Scientist: The target is an autotransporter outer membrane beta-barrel domain-containing protein from Bradyrhizobium.

Target sequence: MNAGGVQIDWGAASATIVNGGVQYVYGSATGTTVLSGTQHVQAGGSADDTTIGSGALAFVHAGGTIDDVIFAGPNASLVLAQASAFTGTISGWQDHDSLDLGDILFSDGLTSMAYAQNGDNTGGTLTVSDGAHVATLHLLGQYSAADFALSSDGHGGTLITDPAVAQQAQLAPALHG

Starting minibinder sequence: NVEIKITFADPEINAEFAARLKEFLQENPEALDYLDELPDEAPESEEEFDEFMKEFLRRIRRR

Colleague: All structures and outcomes here are computer predictions, not measurements.

Scientist: What happens if we swap the binder's Lys5 to Arg and Pro39 to Lys?

Colleague: The modelled interface deteriorates sharply. In the starting design, Lys5 sits in a strand, making backbone hydrogen bonds with target Val6 and Ile8, while the backbone of loop residue Pro39 bonds to target Trp10. The candidate has no reliable placement on the target. Losing proline's rigidity may loosen the loop, but either swap could be responsible.

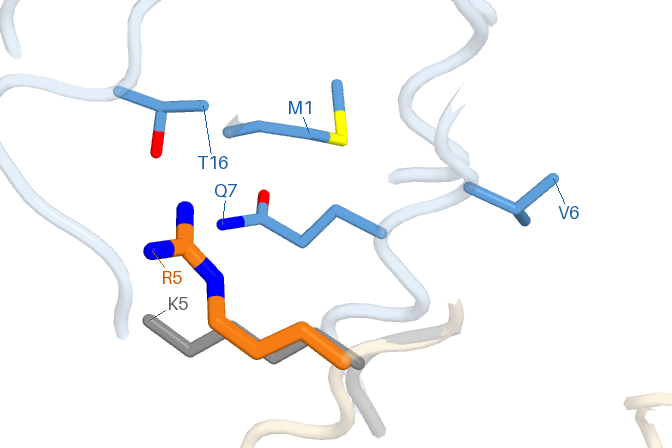
Binder Lys5 to Arg near target Met1, Val6, Gln7 and Thr16, with the old side chain gray, the new one orange and target residues blue. Here and below, any dashes link polar atoms that lie close in one sampled model; the description keeps to bonds found in a majority of the models.

Scientist: How about Leu32 to Val with Leu38 to Ile?

Colleague: By the model, that is far less likely to bind. Leu32, in the second helix, has no consistent target contact, but loop residue Leu38 rests against target Ile8, Trp10 and Tyr26. The new pose is too uncertain to interpret. Both replacements branch closer to the backbone, which might disturb the helix or the loop's fit.

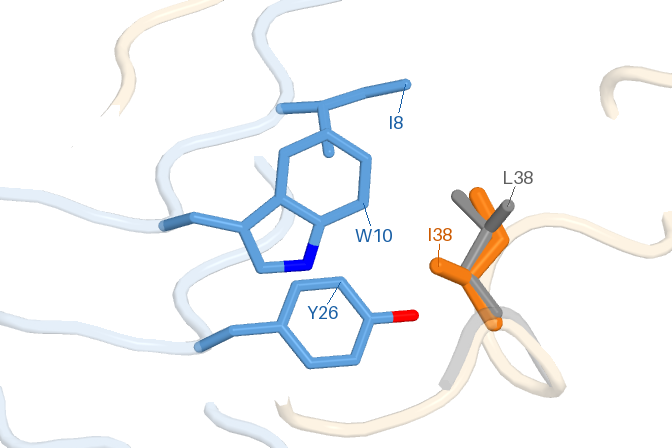
Binder Leu38 to Ile beside target Ile8, Trp10 and Tyr26.

Scientist: And Phe8 to Leu with Leu35 to Phe?

Colleague: The pair is predicted to destabilize the complex severely. Phe8, just past the strand, lies against target Trp10, and Leu35 in the second helix meets target Val6, Ile8 and Tyr24. No convincing pose remains. Both positions stay hydrophobic, so shape probably matters too.

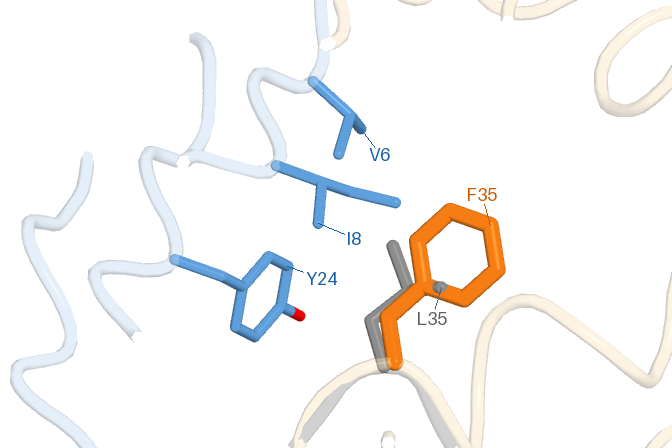
Binder Leu35 to Phe beside target Val6, Ile8 and Tyr24.

Scientist: Suppose we take Lys5 to Phe, Thr7 to Tyr and Pro39 to Trp?

Colleague: Predicted binding falls steeply. Lys5 and Thr7 normally pair through their backbones with target Val6, Ile8 and Trp10, and Pro39 also bonds to that tryptophan. With the aromatic replacements, the model cannot settle on a placement, leaving no contacts to explain why.

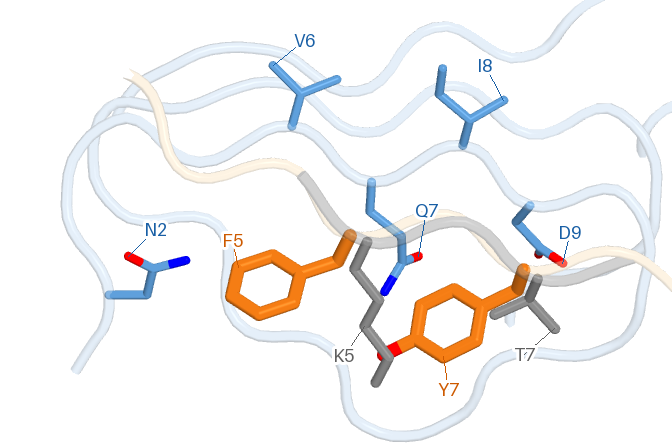
Binder Thr7 to Tyr and Lys5 to Phe near target Asn2, Val6, Gln7, Ile8 and Asp9.

Scientist: What about Lys5 to Leu, Phe8 to Asn and Leu38 to Phe?

Colleague: This candidate is less likely to bind, by the model. Leu5 touches target Gln7 and Ala13, and its backbone partners shift from Val6 and Ile8 to Ile8 and Trp10, suggesting that the strand has slid. Asn8 gives up the packing on target Trp10 and only grazes Gly11. Phe38 keeps leucine's packing partners, so the slippage or the lost ring at position 8 may be the cost.

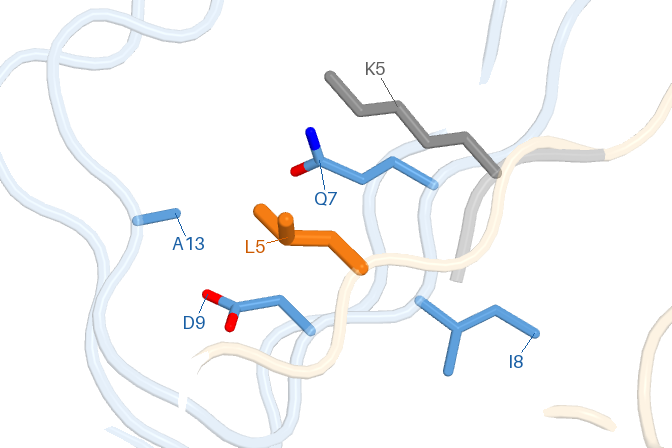
Binder Lys5 to Leu near target Gln7, Ile8, Asp9 and Ala13, with the old binder overlaid on the new pose.

Scientist: What do Lys5 to Glu and Thr7 to Leu do?

Colleague: The modelled interface improves, making this the incumbent. Both keep their backbone pairing. Glu5 also packs against and hydrogen bonds to target Gln7, whose amide can donate to a carboxylate. Leu7 adds a backbone bond to target Gly11 and lies against Asp9 and Ala13. Nearby, binder Val2 gains contact with target Val6, and binder Glu3 with target Asn2. The swaps plausibly add side-chain grip to the paired strands, though their shares can't be separated.

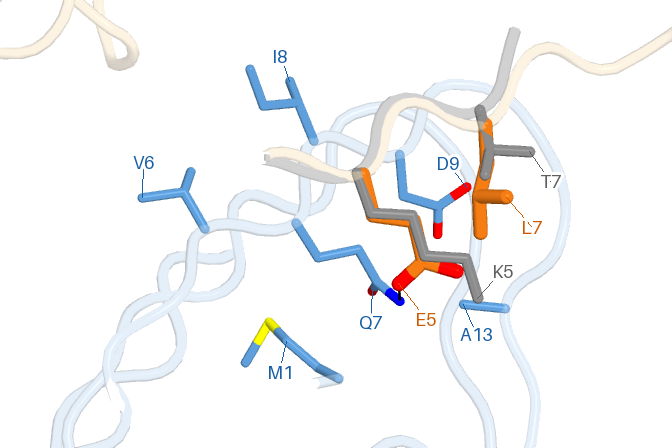
Binder Thr7 to Leu and Lys5 to Glu with target Met1, Val6, Gln7, Ile8, Asp9 and Ala13.

Scientist: From there, Glu3 to Asp and Ala9 to Pro?

Colleague: They are predicted to stabilize the complex, and both carry forward. Asp3, in the loop before the strand, preserves glutamate's bonds to target Asn2 and Val6. Beyond the strand, Ala9 only brushed target Trp10 and Gly11, whereas Pro9 packs against both. Proline may supply a compact surface and stiffen the loop, although the shorter acid could contribute too.

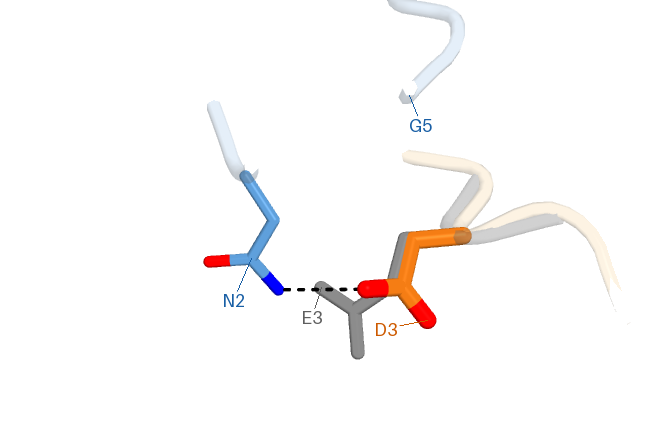
Binder Glu3 to Asp beside target Asn2 and Gly5.

Scientist: Then Pro9 to Tyr with Glu37 to Leu?

Colleague: The modelled interface deteriorates relative to the incumbent. Tyr9 still meets target Gly11 but loses Trp10. Loop residue 37 only skims target Tyr26 either way, while binder Asp36 loses its backbone bond to that tyrosine. The larger ring may fit less well than proline.

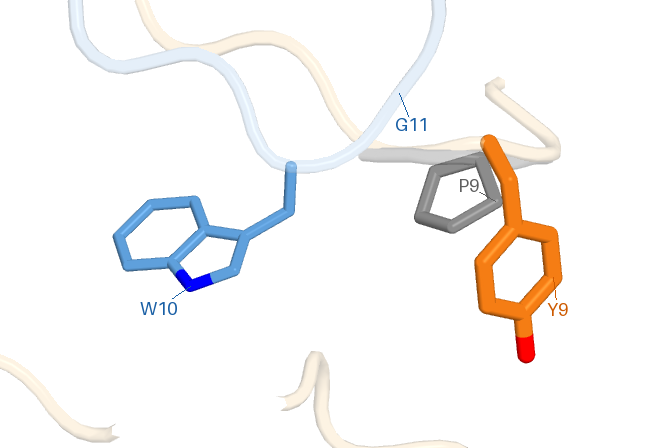
Binder Pro9 to Tyr beside target Trp10 and Gly11.

Scientist: How do Leu25 to Phe and Leu35 to Val fare?

Colleague: Binding becomes less likely in the model. Phe25, in the first helix, packs against target Ile8, which leucine hardly reached. Val35 retains the contacts with target Ile8, Tyr24 and Tyr26. However, binder Asp36 loses its backbone bonds to target Tyr26 and Gln42, so the altered packing may displace the adjoining loop.

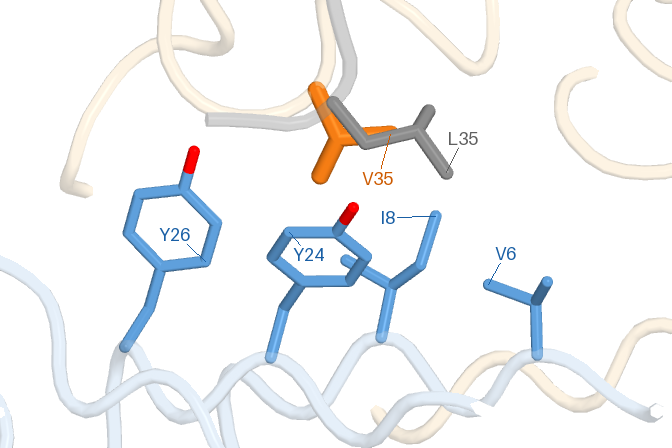
Binder Leu35 to Val among target Val6, Ile8, Tyr24 and Tyr26.

Scientist: What if Val2 goes to Leu, Leu38 to Met and Ala42 to Val?

Colleague: The complex is predicted to be much less stable. Loop residues 2 and 42 keep touching target Val6 and Trp10, respectively. Met38, though, holds none of leucine's contacts with target Ile8, Trp10 and Tyr26. Binder Asp36 and Pro39 also lose backbone bonds to target Gln42 and Trp10. That suggests Leu38 anchors the loop, though its swap isn't isolated.

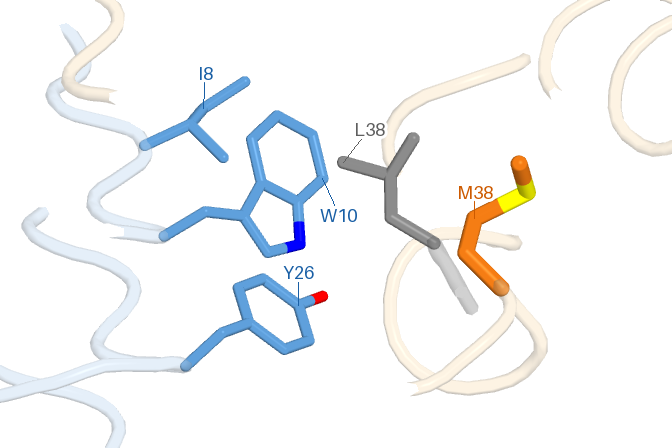
Binder Leu38 to Met with target Ile8, Trp10 and Tyr26.

Scientist: And Leu38 to Glu with Glu41 to Gln?

Colleague: The modelled interface deteriorates greatly. Glu38 abandons the hydrophobic cluster and merely grazes target Tyr26. Gln41, in the same loop, loses a faint contact with target Trp10, and binder Asp36 loses its bond to target Gln42. Burying a carboxylate among nonpolar side chains is costly, which could explain the withdrawal.

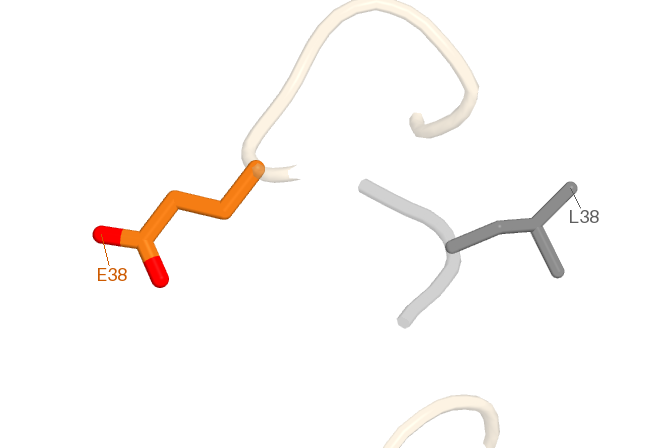
Binder Leu38 to Glu, with the old binder overlaid on the new pose and no target residues drawn.

Scientist: What comes of Glu5 to Tyr, Ile6 to Trp and Phe52 to Val?

Colleague: The model finds that candidate far less likely to bind. In the incumbent, Glu5 bonds to target Gln7, while strand residue Ile6 and third-helix residue Phe52 press against target Trp10. Now there is no dependable pose. Enlarging one of that tryptophan's neighbours and shrinking another may spoil its pocket, and removing the acid may add to the damage.

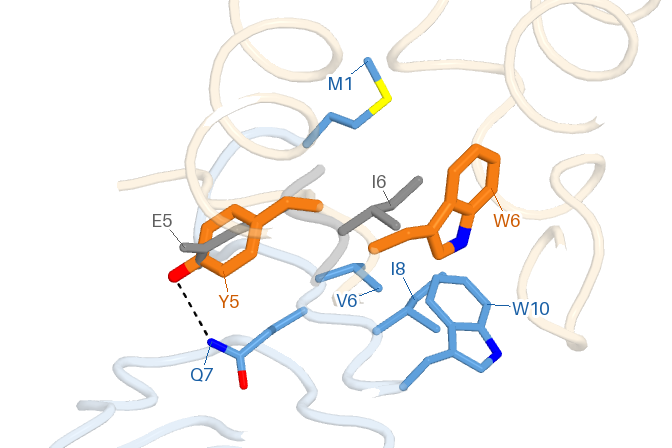
Binder Glu5 to Tyr and Ile6 to Trp near target Met1, Val6, Gln7, Ile8 and Trp10.

Scientist: How about Asp3 to Leu and Leu7 to Met?

Colleague: These are predicted to destabilize the complex. Met7 reproduces leucine's contacts, including packing on target Gln7, Asp9 and Ala13. Leu3 keeps the backbone bond to target Val6 but loses Asn2, and binder Val2 comes away from target Val6. The missing polar bond seems the likelier cause.

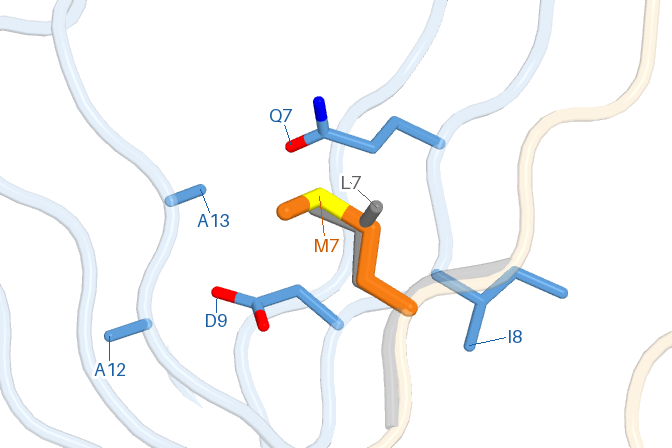
Binder Leu7 to Met with target Gln7, Ile8, Asp9, Ala12 and Ala13.

Scientist: Suppose Glu5 goes to Pro, Asp40 to Gly and Ala42 to Met?

Colleague: The interface worsens in the model. Pro5 keeps a backbone bond to target Ile8 but loses Val6 and Gln7, as fits a residue lacking both a backbone NH and a polar side chain. Binder Val2 and Asp3 also lose their hold on target Val6 and Asn2, respectively. Loop residue 40 stays marginal, and Met42 still meets target Trp10. Binder Ile4 and Ile6 gain packing on target Ile8, apparently too little to compensate.

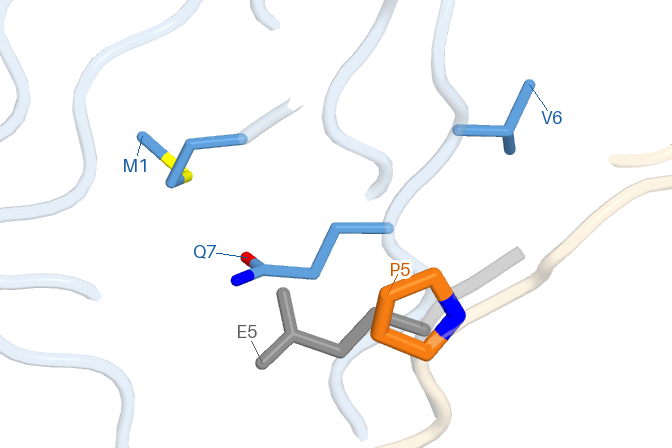
Binder Glu5 to Pro near target Met1, Val6 and Gln7.

Scientist: What about Asp3 to Asn, Asp36 to Ile and Glu41 to Phe?

Colleague: Predicted stability drops sharply. Asn3 loses target Asn2 despite being polar, hinting that the charge matters. Ile36 keeps the backbone bond to target Tyr26 but trades the one to Gln42 for packing. Phe41, like glutamate, scarcely reaches target Trp10, and binder Ala42 loses contact with it. The losses are scattered, so no single swap can be blamed.

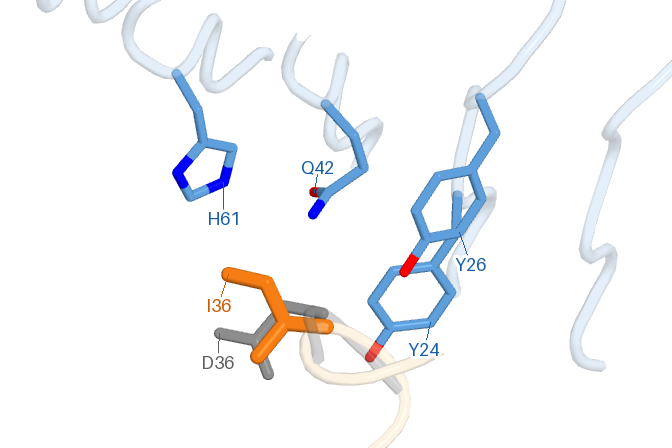
Binder Asp36 to Ile near target Tyr24, Tyr26, Gln42 and His61.

Scientist: And Ile13 to His, Tyr34 to Leu and Asp40 to Ser?

Colleague: This candidate is more likely to bind, by the model, and replaces the incumbent. Helix positions 13 and 34 have no lasting target contact before or after. Asp40 only brushed target Trp10, Tyr26 and Ala43, whereas Ser40 hydrogen bonds to the Ala43 backbone, a job suited to a small hydroxyl. A backbone bond to target Tyr26 passes from binder Asp36 to Glu37. Binder Val2 and Ile6 gain packing on target Gly5 and Ile8, while binder Leu7 and Pro9 lose it on target Gln7 and Gly11. Serine offers the most direct explanation, but the helix swaps could help indirectly.

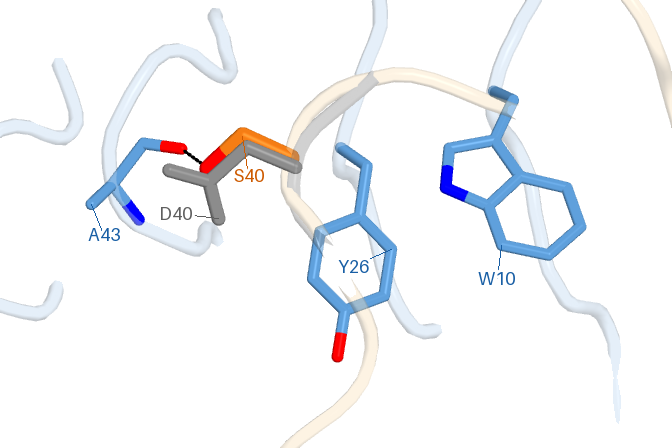
Binder Asp40 to Ser beside target Trp10, Tyr26 and Ala43.

Scientist: Which design is best overall?

Colleague: That one, with a confidently modelled interface and far better predicted binding than the start. It carries Glu3 to Asp, Lys5 to Glu, Thr7 to Leu, Ala9 to Pro, Ile13 to His, Tyr34 to Leu and Asp40 to Ser.

Final sequence: NVDIEILFPDPEHNAEFAARLKEFLQENPEALDLLDELPSEAPESEEEFDEFMKEFLRRIRRR

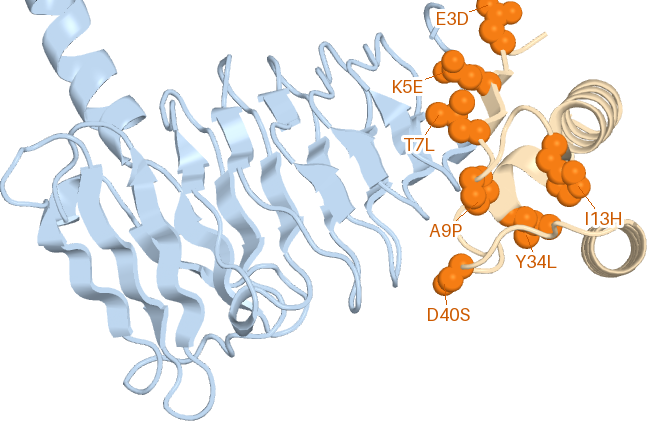
The final complex, with the target pale blue, the binder pale orange and side chains that differ from the start as orange spheres.

Scientist: So what does this target want from a binder?

Colleague: The predictions favor a strand whose backbone pairs with target Val6 through Gly11. They support acids at binder positions 3 and 5, facing target Asn2 and Gln7, and leucine at 7 against target Asp9 and Ala13.

They also favor a hydrophobic enclosure for target Trp10, formed by binder Ile6, Phe8, Pro9, Leu21, Leu38, Ala42, Pro43 and Phe52. Binder Leu35 and Leu38 cover target Ile8, Tyr24 and Tyr26. The loop around Leu38 makes backbone bonds to target Trp10, Tyr26 and Gln42, and a small hydroxyl at binder position 40 reaches target Ala43.

Since the swaps came in groups, the individual lessons are inferences. Still, the predictions argue against proline or aromatics in the pairing strand, removing its nearby acids, or replacing Pro39. Above all, they discourage changing Leu35 or Leu38, where even hydrophobic substitutes appear only in candidates with weaker predicted binding.